Substitutions in a minibinder against ubiquitinyl hydrolase 1

The target is ubiquitinyl hydrolase 1 from Mesangiospermae.

Target sequence: MFDLSSFRLRLYELVENKVKGDGNCQFRALSDQLYQSPDHHEFVRSQIINQLKTNRDAYDGYVPMAYDDYLEKVARNGEWGDHVTLQAAADKYGVKIFVMTSFKDTCYIEILPKVQKSNKVILLSFWAEVHYNSIHPQNDAPRSQTTKRRRWWPFSQHHHH

Starting minibinder: MREELRRAIEELEALLREAKERGEAPFGVAVHADGRVEPLSRKPNATEQDLERFEREVESMIRFVRKLLQ

The predicted pose of the binder on its target:
Amino acid sequence: MFDLSSFRLRLYELVENKVKGDGNCQFRALSDQLYQSPDHHEFVRSQIINQLKTNRDAYDGYVPMAYDDYLEKVARNGEWGDHVTLQAAADKYGVKIFVMTSFKDTCYIEILPKVQKSNKVILLSFWAEVHYNSIHPQNDAPRSQTTKRRRWWPFSQHHHH
Amino acid sequence: MREELRRAIEELEALLREAKERGEAPFGVAVHADGRVEPLSRKPNATEQDLERFEREVESMIRFVRKLLQ
């Protein structure tokens, strides 16, 4: 079980598996956590879209446009994921997602599935509003290139809205 | 650190109280290392289901922060 009590001390010691910095980065990071490879991101996106389509009442009202327009937009390859797509991923796979911001201002976001199906926890770093990366527990993914964190997020100090 | 975590708990509780009073449910919360709590996205005229989701999120985050205090 992941021990969150030491979380702050380990922010800079966690192994980060870098994924391509394109509009697919959230889905690549999720793919890496779910399928041990970032390369299944198209499948992950399709699963998230299916969740959004079949459970619209849970997500409508939290997106900044008409829901059908949102569905069409977020289904496109290269379109950035957001907090709504993360919640849908948590709900679809029945897992908790824990997001950390990098560096200047440590921030924790926890996303709970509607129905938890496993004790797996997806660990992501969120980087400068533009980049998600997969994070591995120290004992399972020792990368000698513990990556230098990009330190400009949040560039406005904080995100939201 | 311990003071920041206690502040975060107080702010989480206040945010939940405010959400119930206003009928506006944030989609989630961010807890900052300095103890500041920030709501993520709001939906006016939240349904009871929206508020229940938010309450679950807040209570889970409070449990997480309390474990950090131990």
């Amino acid at each position: 079980m992941f021990d969150l009590s030491s979380f702050r001390l380990r922010l800079y010691e966690l192994v980060e598996n870098k994924v391509k910095g394109d509009g697919n980065c959230q889905f690549r990071a999720l793919s890496d956590q779910l399928y041990q490879s970032p390369d299944h991101h198209e499948f992950v996106r399709s699963q998230i879209i299916n969740q959004l389509k079949t459970n619209r009442d849970a997500y409508d009202g939290y997106v900044p446009m008409a829901y059908d327009d949102y569905l069409e937009k977020v289904a496109r390859n290269g379109e950035w994921g957001d907090h709504v797509t993360l919640q849908a991923a948590a709900d679809k796979y029945g897992v908790k997602i824990f997001v950390m911001t990098s560096f200047k201002d440590t921030c924790y976001i926890e996303i709970l599935p509607k129905v938890q199906k496993s004790n797996k926890v997806i660990l992501l770093s969120f980087w400068a509003e533009v980049h998600y990366n997969s994070i591995h527990p120290q004992n399972d993914a020792p990368r000698s290139q513990t990556t230098k964190r990009r330190r400009w997020w949040p560039f406005s100090q904080h995100h939201h809205h | 650190m311990r003071e920041e975590l206690r502040r975060a708990i107080e702010e989480l509780e206040a945010l939940l109280r405010e959400a119930k009073e206003r009928g506006e449910a944030p989609f989630g919360v961010a807890v900052h290392a300095d103890g500041r709590v920030e709501p993520l996205s709001r939906k006016p005229n939240a349904t009871e289901q929206d508020l229940e989701r938010f309450e679950r999120e807040v209570e889970s985050m409070i449990r997480f922060v309390r474990k950090l205090l131990q």

Nothing here comes from a binding experiment: every structure and every outcome is a prediction.

Round 1. The substitutions are A30->G/E57->M. A30, on the binder's first strand, rests against target I109. E57, on its second helix, lies against target L112 and hydrogen bonds to that residue's backbone, close to the like charge of target E110. The pair is predicted to impair binding severely, so the starting design remains the parent sequence. No reliable bound arrangement emerges. Glycine may loosen the strand and methionine gives up a hydrogen bond, but their effects cannot be separated.

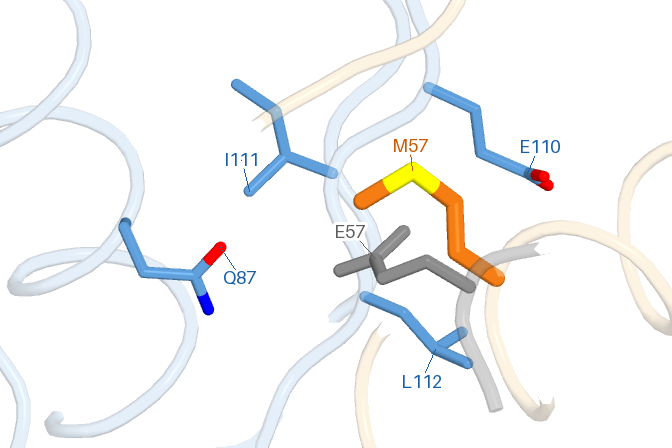
E57->M, with the old side chain in gray, the new one in orange, and target Q87, E110, I111 and L112 in blue. Dashes in these pictures mark polar contacts in a single prediction; only those that persist from model to model count as bonds in the text.

Round 2. E57->Y alone replaces the same glutamate beside target E110 and L112. It is predicted to impair binding and is dropped. The tyrosine's contacts are unknown because the binder's placement is uncertain. Removing the repulsion between neighboring acids is apparently not enough in this sequence.

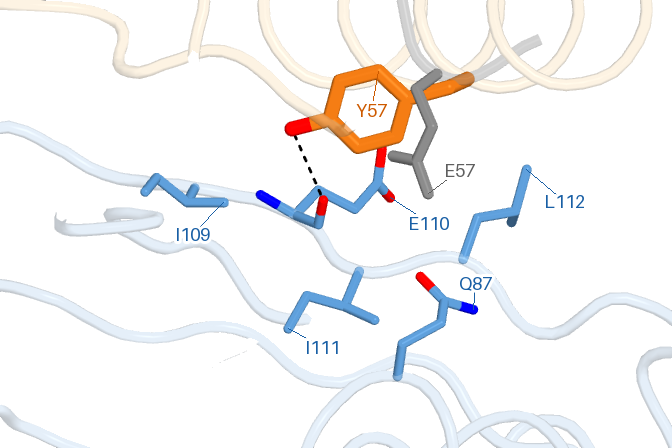
E57->Y beside target Q87, I109, E110, I111 and L112.

Round 3. S60->N changes a serine on the second helix that hydrogen bonds to target E110 and touches target L112. The change is predicted to impair binding greatly, and the parent sequence stands. The variant finds no convincing position on the target. Asparagine can also donate a hydrogen bond, but its larger amide may fit this spot poorly.

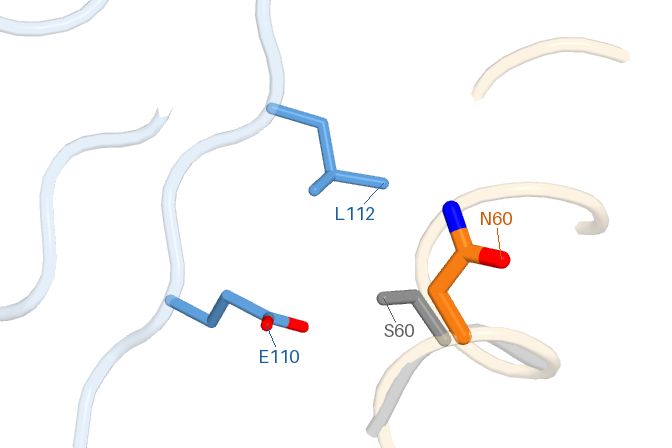
S60->N laid onto the parent's pose, near target E110 and L112.

Round 4. In F27->L/E57->M, the glutamate next to target L112 changes along with a first-strand phenylalanine nestled among target Y62, H83, V84 and Q87. Together they are predicted to impair binding sharply, and the pair is set aside. There is no dependable complex to inspect. E57->M is shared with round 1, which makes it a suspect, though neither round isolates it.

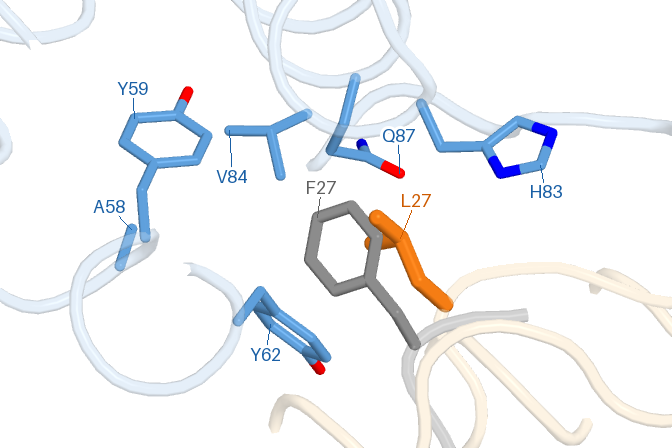
F27->L among target A58, Y59, Y62, H83, V84 and Q87.

Round 5. P26->I/V31->L alters a loop proline that grazes target Y62 and a strand valine whose backbone hydrogen bonds to that of target Y108. This variant is predicted to impair binding heavily and is discarded. Its placement is unresolved. Proline restrains a loop and valine favors a strand, so either substitution could disturb the shape that pairs with the target.

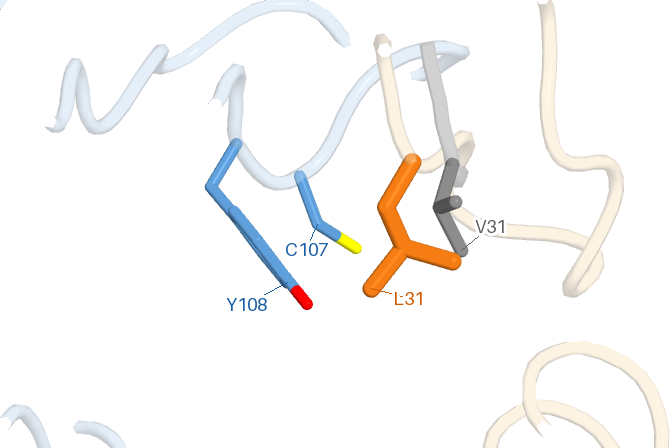
V31->L next to target C107 and Y108.

Round 6. D50->N turns a second-helix aspartate, which leans on target Y62, into its neutral amide. The swap is predicted to impair binding by a wide margin, so aspartate stays. No trustworthy pose results. Because the side chains are similar in size, charge may matter here, although the contact with tyrosine does not explain why.

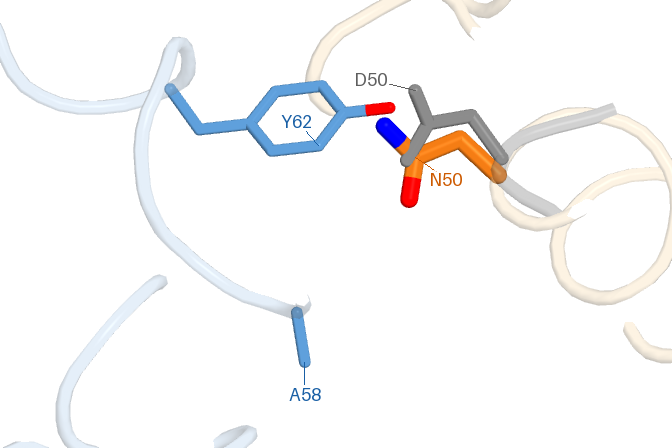
D50->N overlaid on the parent's pose, with target A58 and Y62.

Round 7. K43->S shortens a loop lysine that lies along target G61 and Y62 and hydrogen bonds to the backbone of target D60. Serine is predicted to impair binding severely and is not kept. The binder no longer docks in a well-defined way, plausibly because serine can neither reach that backbone nor cover the surface that lysine's long chain does.

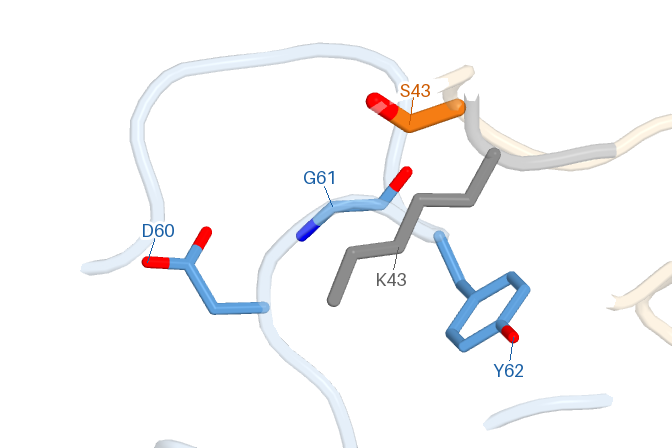
K43->S superimposed on the parent's pose, by target D60, G61 and Y62.

Round 8. R42->V replaces the neighboring loop arginine, which only brushes target G61 and Y62. This is predicted to improve binding, and V42 enters the parent sequence. Valine makes no lasting contact with the target, but binder F27 now also reaches target Y59. The benefit may be indirect, with a compact, branched residue helping the loop settle.

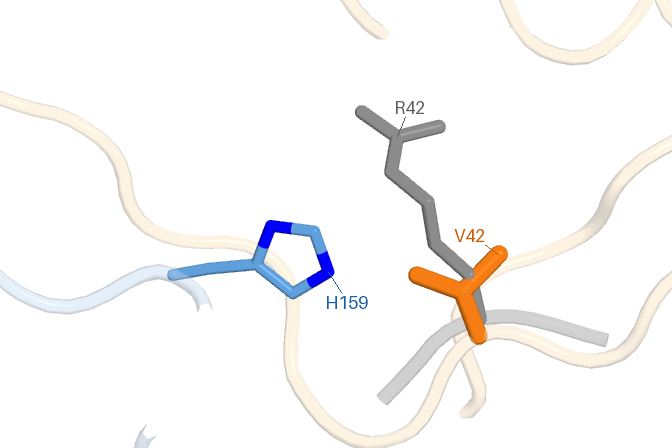
R42->V, shown with target H159.

Round 9. E57->Y/M61->Q changes successive turns of the second helix. In the current parent, E57 touches target L112, while M61 lies against target I109 and E110, with a backbone hydrogen bond to the latter. The combination is predicted to improve binding, and both substitutions carry forward. Y57 stays against target L112 and hydrogen bonds to the backbone of target E110, while Q61 bonds to that glutamate's side chain. The binder shifts: V31 gains packing against target Y108, S60 loses its contacts with target E110 and L112, and A25 loses a backbone hydrogen bond to target Y62. Given round 2, tyrosine seems to depend on its context, perhaps Q61, V42 or both.

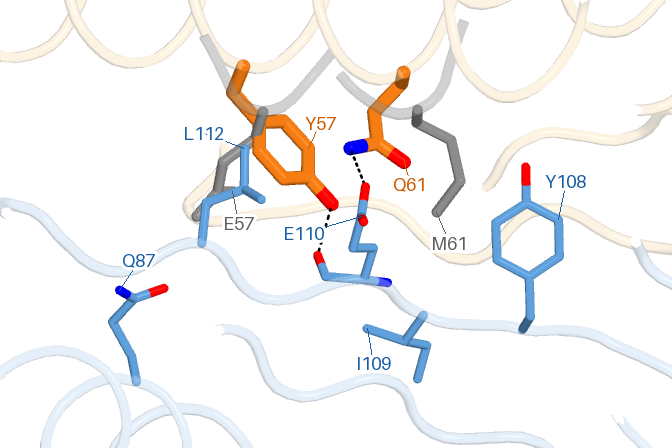
E57->Y/M61->Q facing target Q87, Y108, I109, E110 and L112.

Round 10. A30->L/H32->R lengthens two first-strand side chains, which touch target I109 and C107 respectively. The substitutions are predicted to impair binding greatly, and neither is retained. The complex is too uncertain to read. Where binder and target strands run close together, there may be little room for leucine or arginine.

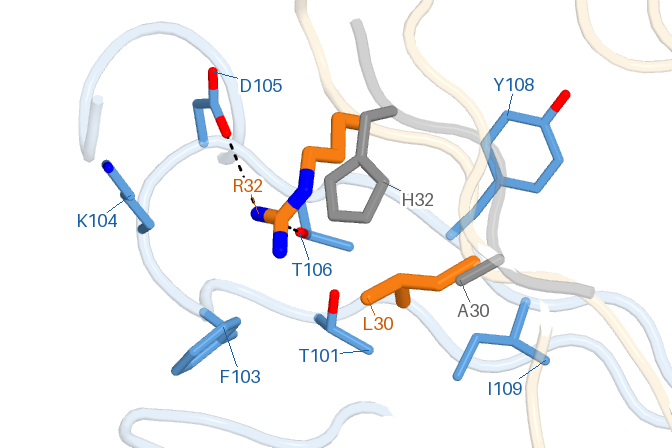
A30->L/H32->R near target T101, F103, K104, D105, T106, Y108 and I109.

Round 11. V31->E puts an acid in place of the strand valine that both packs against target Y108 and pairs with its backbone. Glutamate is predicted to impair binding strongly, so valine remains. E31 keeps the backbone bond and even forms a salt bridge with target R8. The binder moves, however: S41 and Q61 gain packing against target H83 and E110 respectively, while F27 leaves target Y59 and L40 leaves target H83. The salt bridge probably cannot repay the lost nonpolar contact.

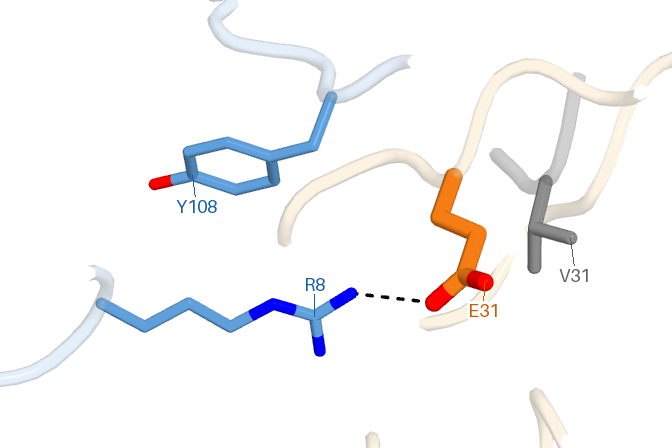
V31->E with target R8 and Y108.

Round 12. V42->N/L68->R changes a loop valine that at most skims target G61 and Y62, and a second-helix leucine with no persistent target contact. This pairing is predicted to impair binding drastically, leaving the parent sequence unchanged. No clear pose emerges, and the old contacts do not explain the loss. An effect on the binder's own fold is possible.

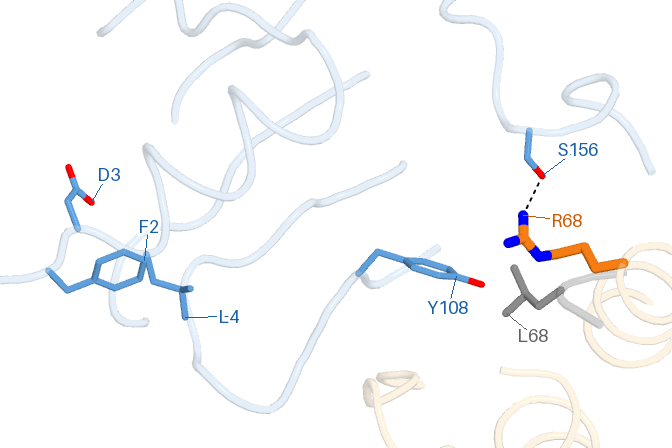
L68->R near target F2, D3, L4, Y108 and S156.

Round 13. A30->S/L40->H involves both binder strands. A30 touches target I109, and L40, on the second strand, sits against target H83, I109 and F155. The two are predicted to impair binding severely and are left behind. S30 only grazes target C107, Y108 and I109, while H40 holds on to target H83 alone. Polar side chains likely suit the greasy patch around target I109 poorly, though either could dominate the loss.

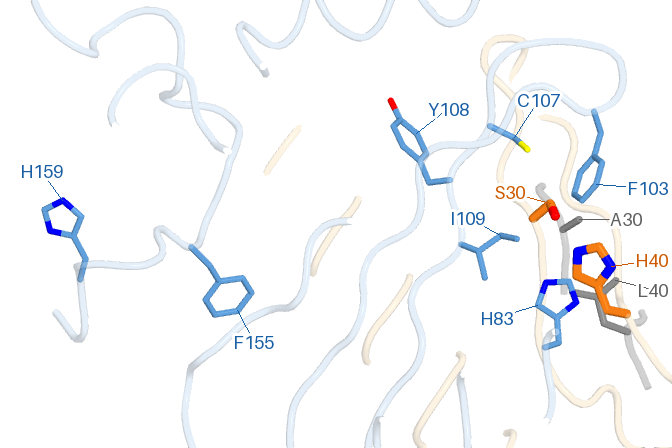
A30->S/L40->H among target H83, F103, C107, Y108, I109, F155 and H159.

Round 14. L40->A/D50->E shortens the leucine against target H83, I109 and F155, and lengthens the aspartate that now lightly touches target Y62. Making both changes is predicted to impair binding sharply, and the parent sequence holds. The binder cannot be placed reliably. Alanine may leave the nonpolar patch uncovered, while glutamate preserves the charge but may misplace it.

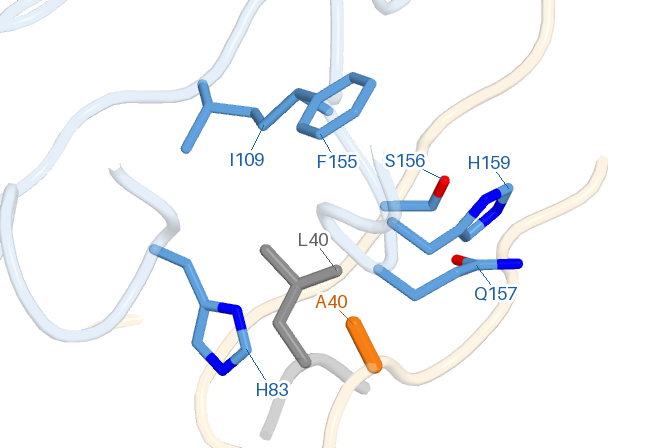
L40->A opposite target H83, I109, F155, S156, Q157 and H159.

Round 15. L40->P changes only the leucine that meets target H83, I109 and F155. Proline is predicted to impair binding greatly and is rejected. No credible complex forms in the model. Proline lacks both leucine's reach and a backbone amide hydrogen, so it probably costs packing and distorts the strand.

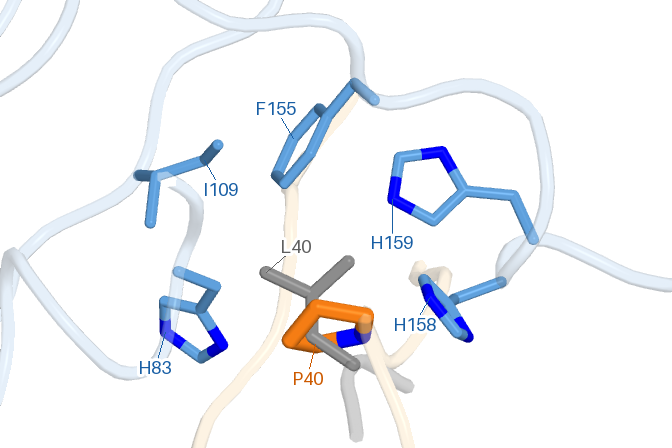
L40->P laid onto the parent's pose, with target H83, I109, F155, H158 and H159.

Round 16. F27->L/K67->I replaces the phenylalanine against target Y59, Y62, H83, V84 and Q87, along with a second-helix lysine that has no stable target contact. The pair is predicted to improve binding greatly and joins the parent sequence. L27 keeps those neighbors except target Y59, I67 makes no sustained contact, and binder S41 gains packing against target H83. Leucine may let the binder seat more snugly, or isoleucine may help within the binder itself. Neither can take sole credit, but the loss in round 4 evidently does not mean that position 27 needs a ring.

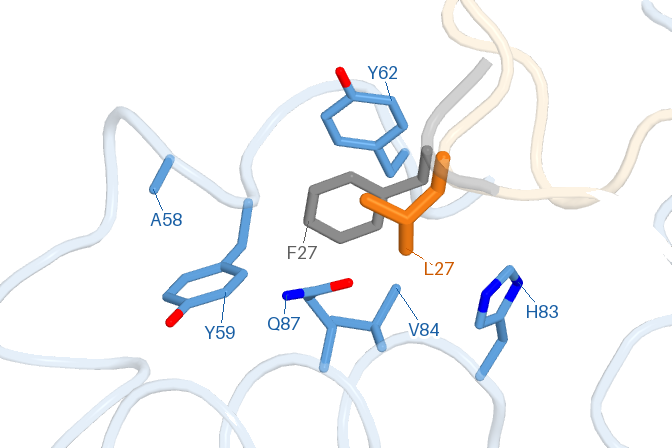
F27->L surrounded by target A58, Y59, Y62, H83, V84 and Q87.

Round 17. G28->S/S41->E changes a first-strand glycine that just reaches target H83 and a loop serine that both touches and hydrogen bonds to that histidine. These substitutions are predicted to impair binding heavily and are not adopted. S28 now supplies a hydrogen bond to the histidine, while E41 merely rests against it. The binder shifts, and K43 loses its bond to the backbone of target D60. Added bulk around the histidine may push the loop out of place.

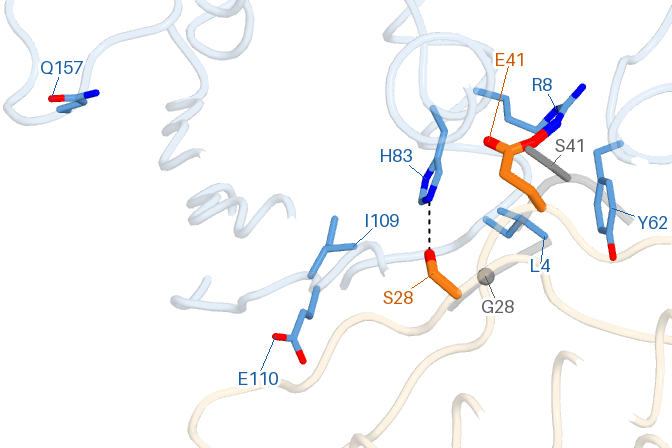
G28->S/S41->E with target L4, R8, Y62, H83, I109, E110 and Q157.

The best design carries F27->L/R42->V/E57->Y/M61->Q/K67->I, a set predicted to improve binding greatly over the start, and its interface is modelled with confidence.

Final sequence: MREELRRAIEELEALLREAKERGEAPLGVAVHADGRVEPLSVKPNATEQDLERFERYVESQIRFVRILLQ

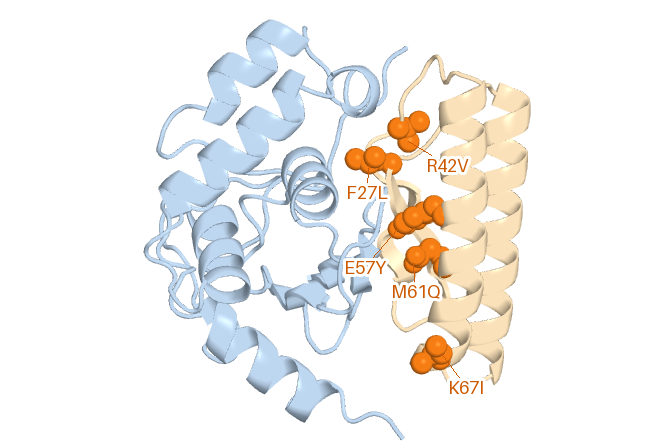
The whole final complex, with the target in pale blue, the binder in pale orange, and side chains that differ from the start as orange spheres.

The predictions favor a binder strand that pairs with the target's backbone, joining binder V31 to target Y108 and binder A33 to target T106. Around it they favor nonpolar side chains: a small A30 against target I109, L40 against target H83, I109 and F155, and L27 among target Y62, H83, V84 and Q87. Binder F64 and L68 add cover over target Y108.

Polar contacts complete the modelled interface. Binder K43 reaches the backbone of target D60, S41 bonds to target H83, and R36 forms a salt bridge with target D105. Binder Y57 and Q61 are favored together as neutral hydrogen-bonding partners for target E110, and V42, D50, S60 and I67 are best kept despite little direct contact.

The predictions argue against an acid at binder position 31, proline at 40, a short side chain at 43 and asparagine at 50 or 60. Paired substitutions also suggest, less directly, avoiding a change of size at 30, a small or polar residue at 40, and extra bulk at 28 and 41 beside target H83.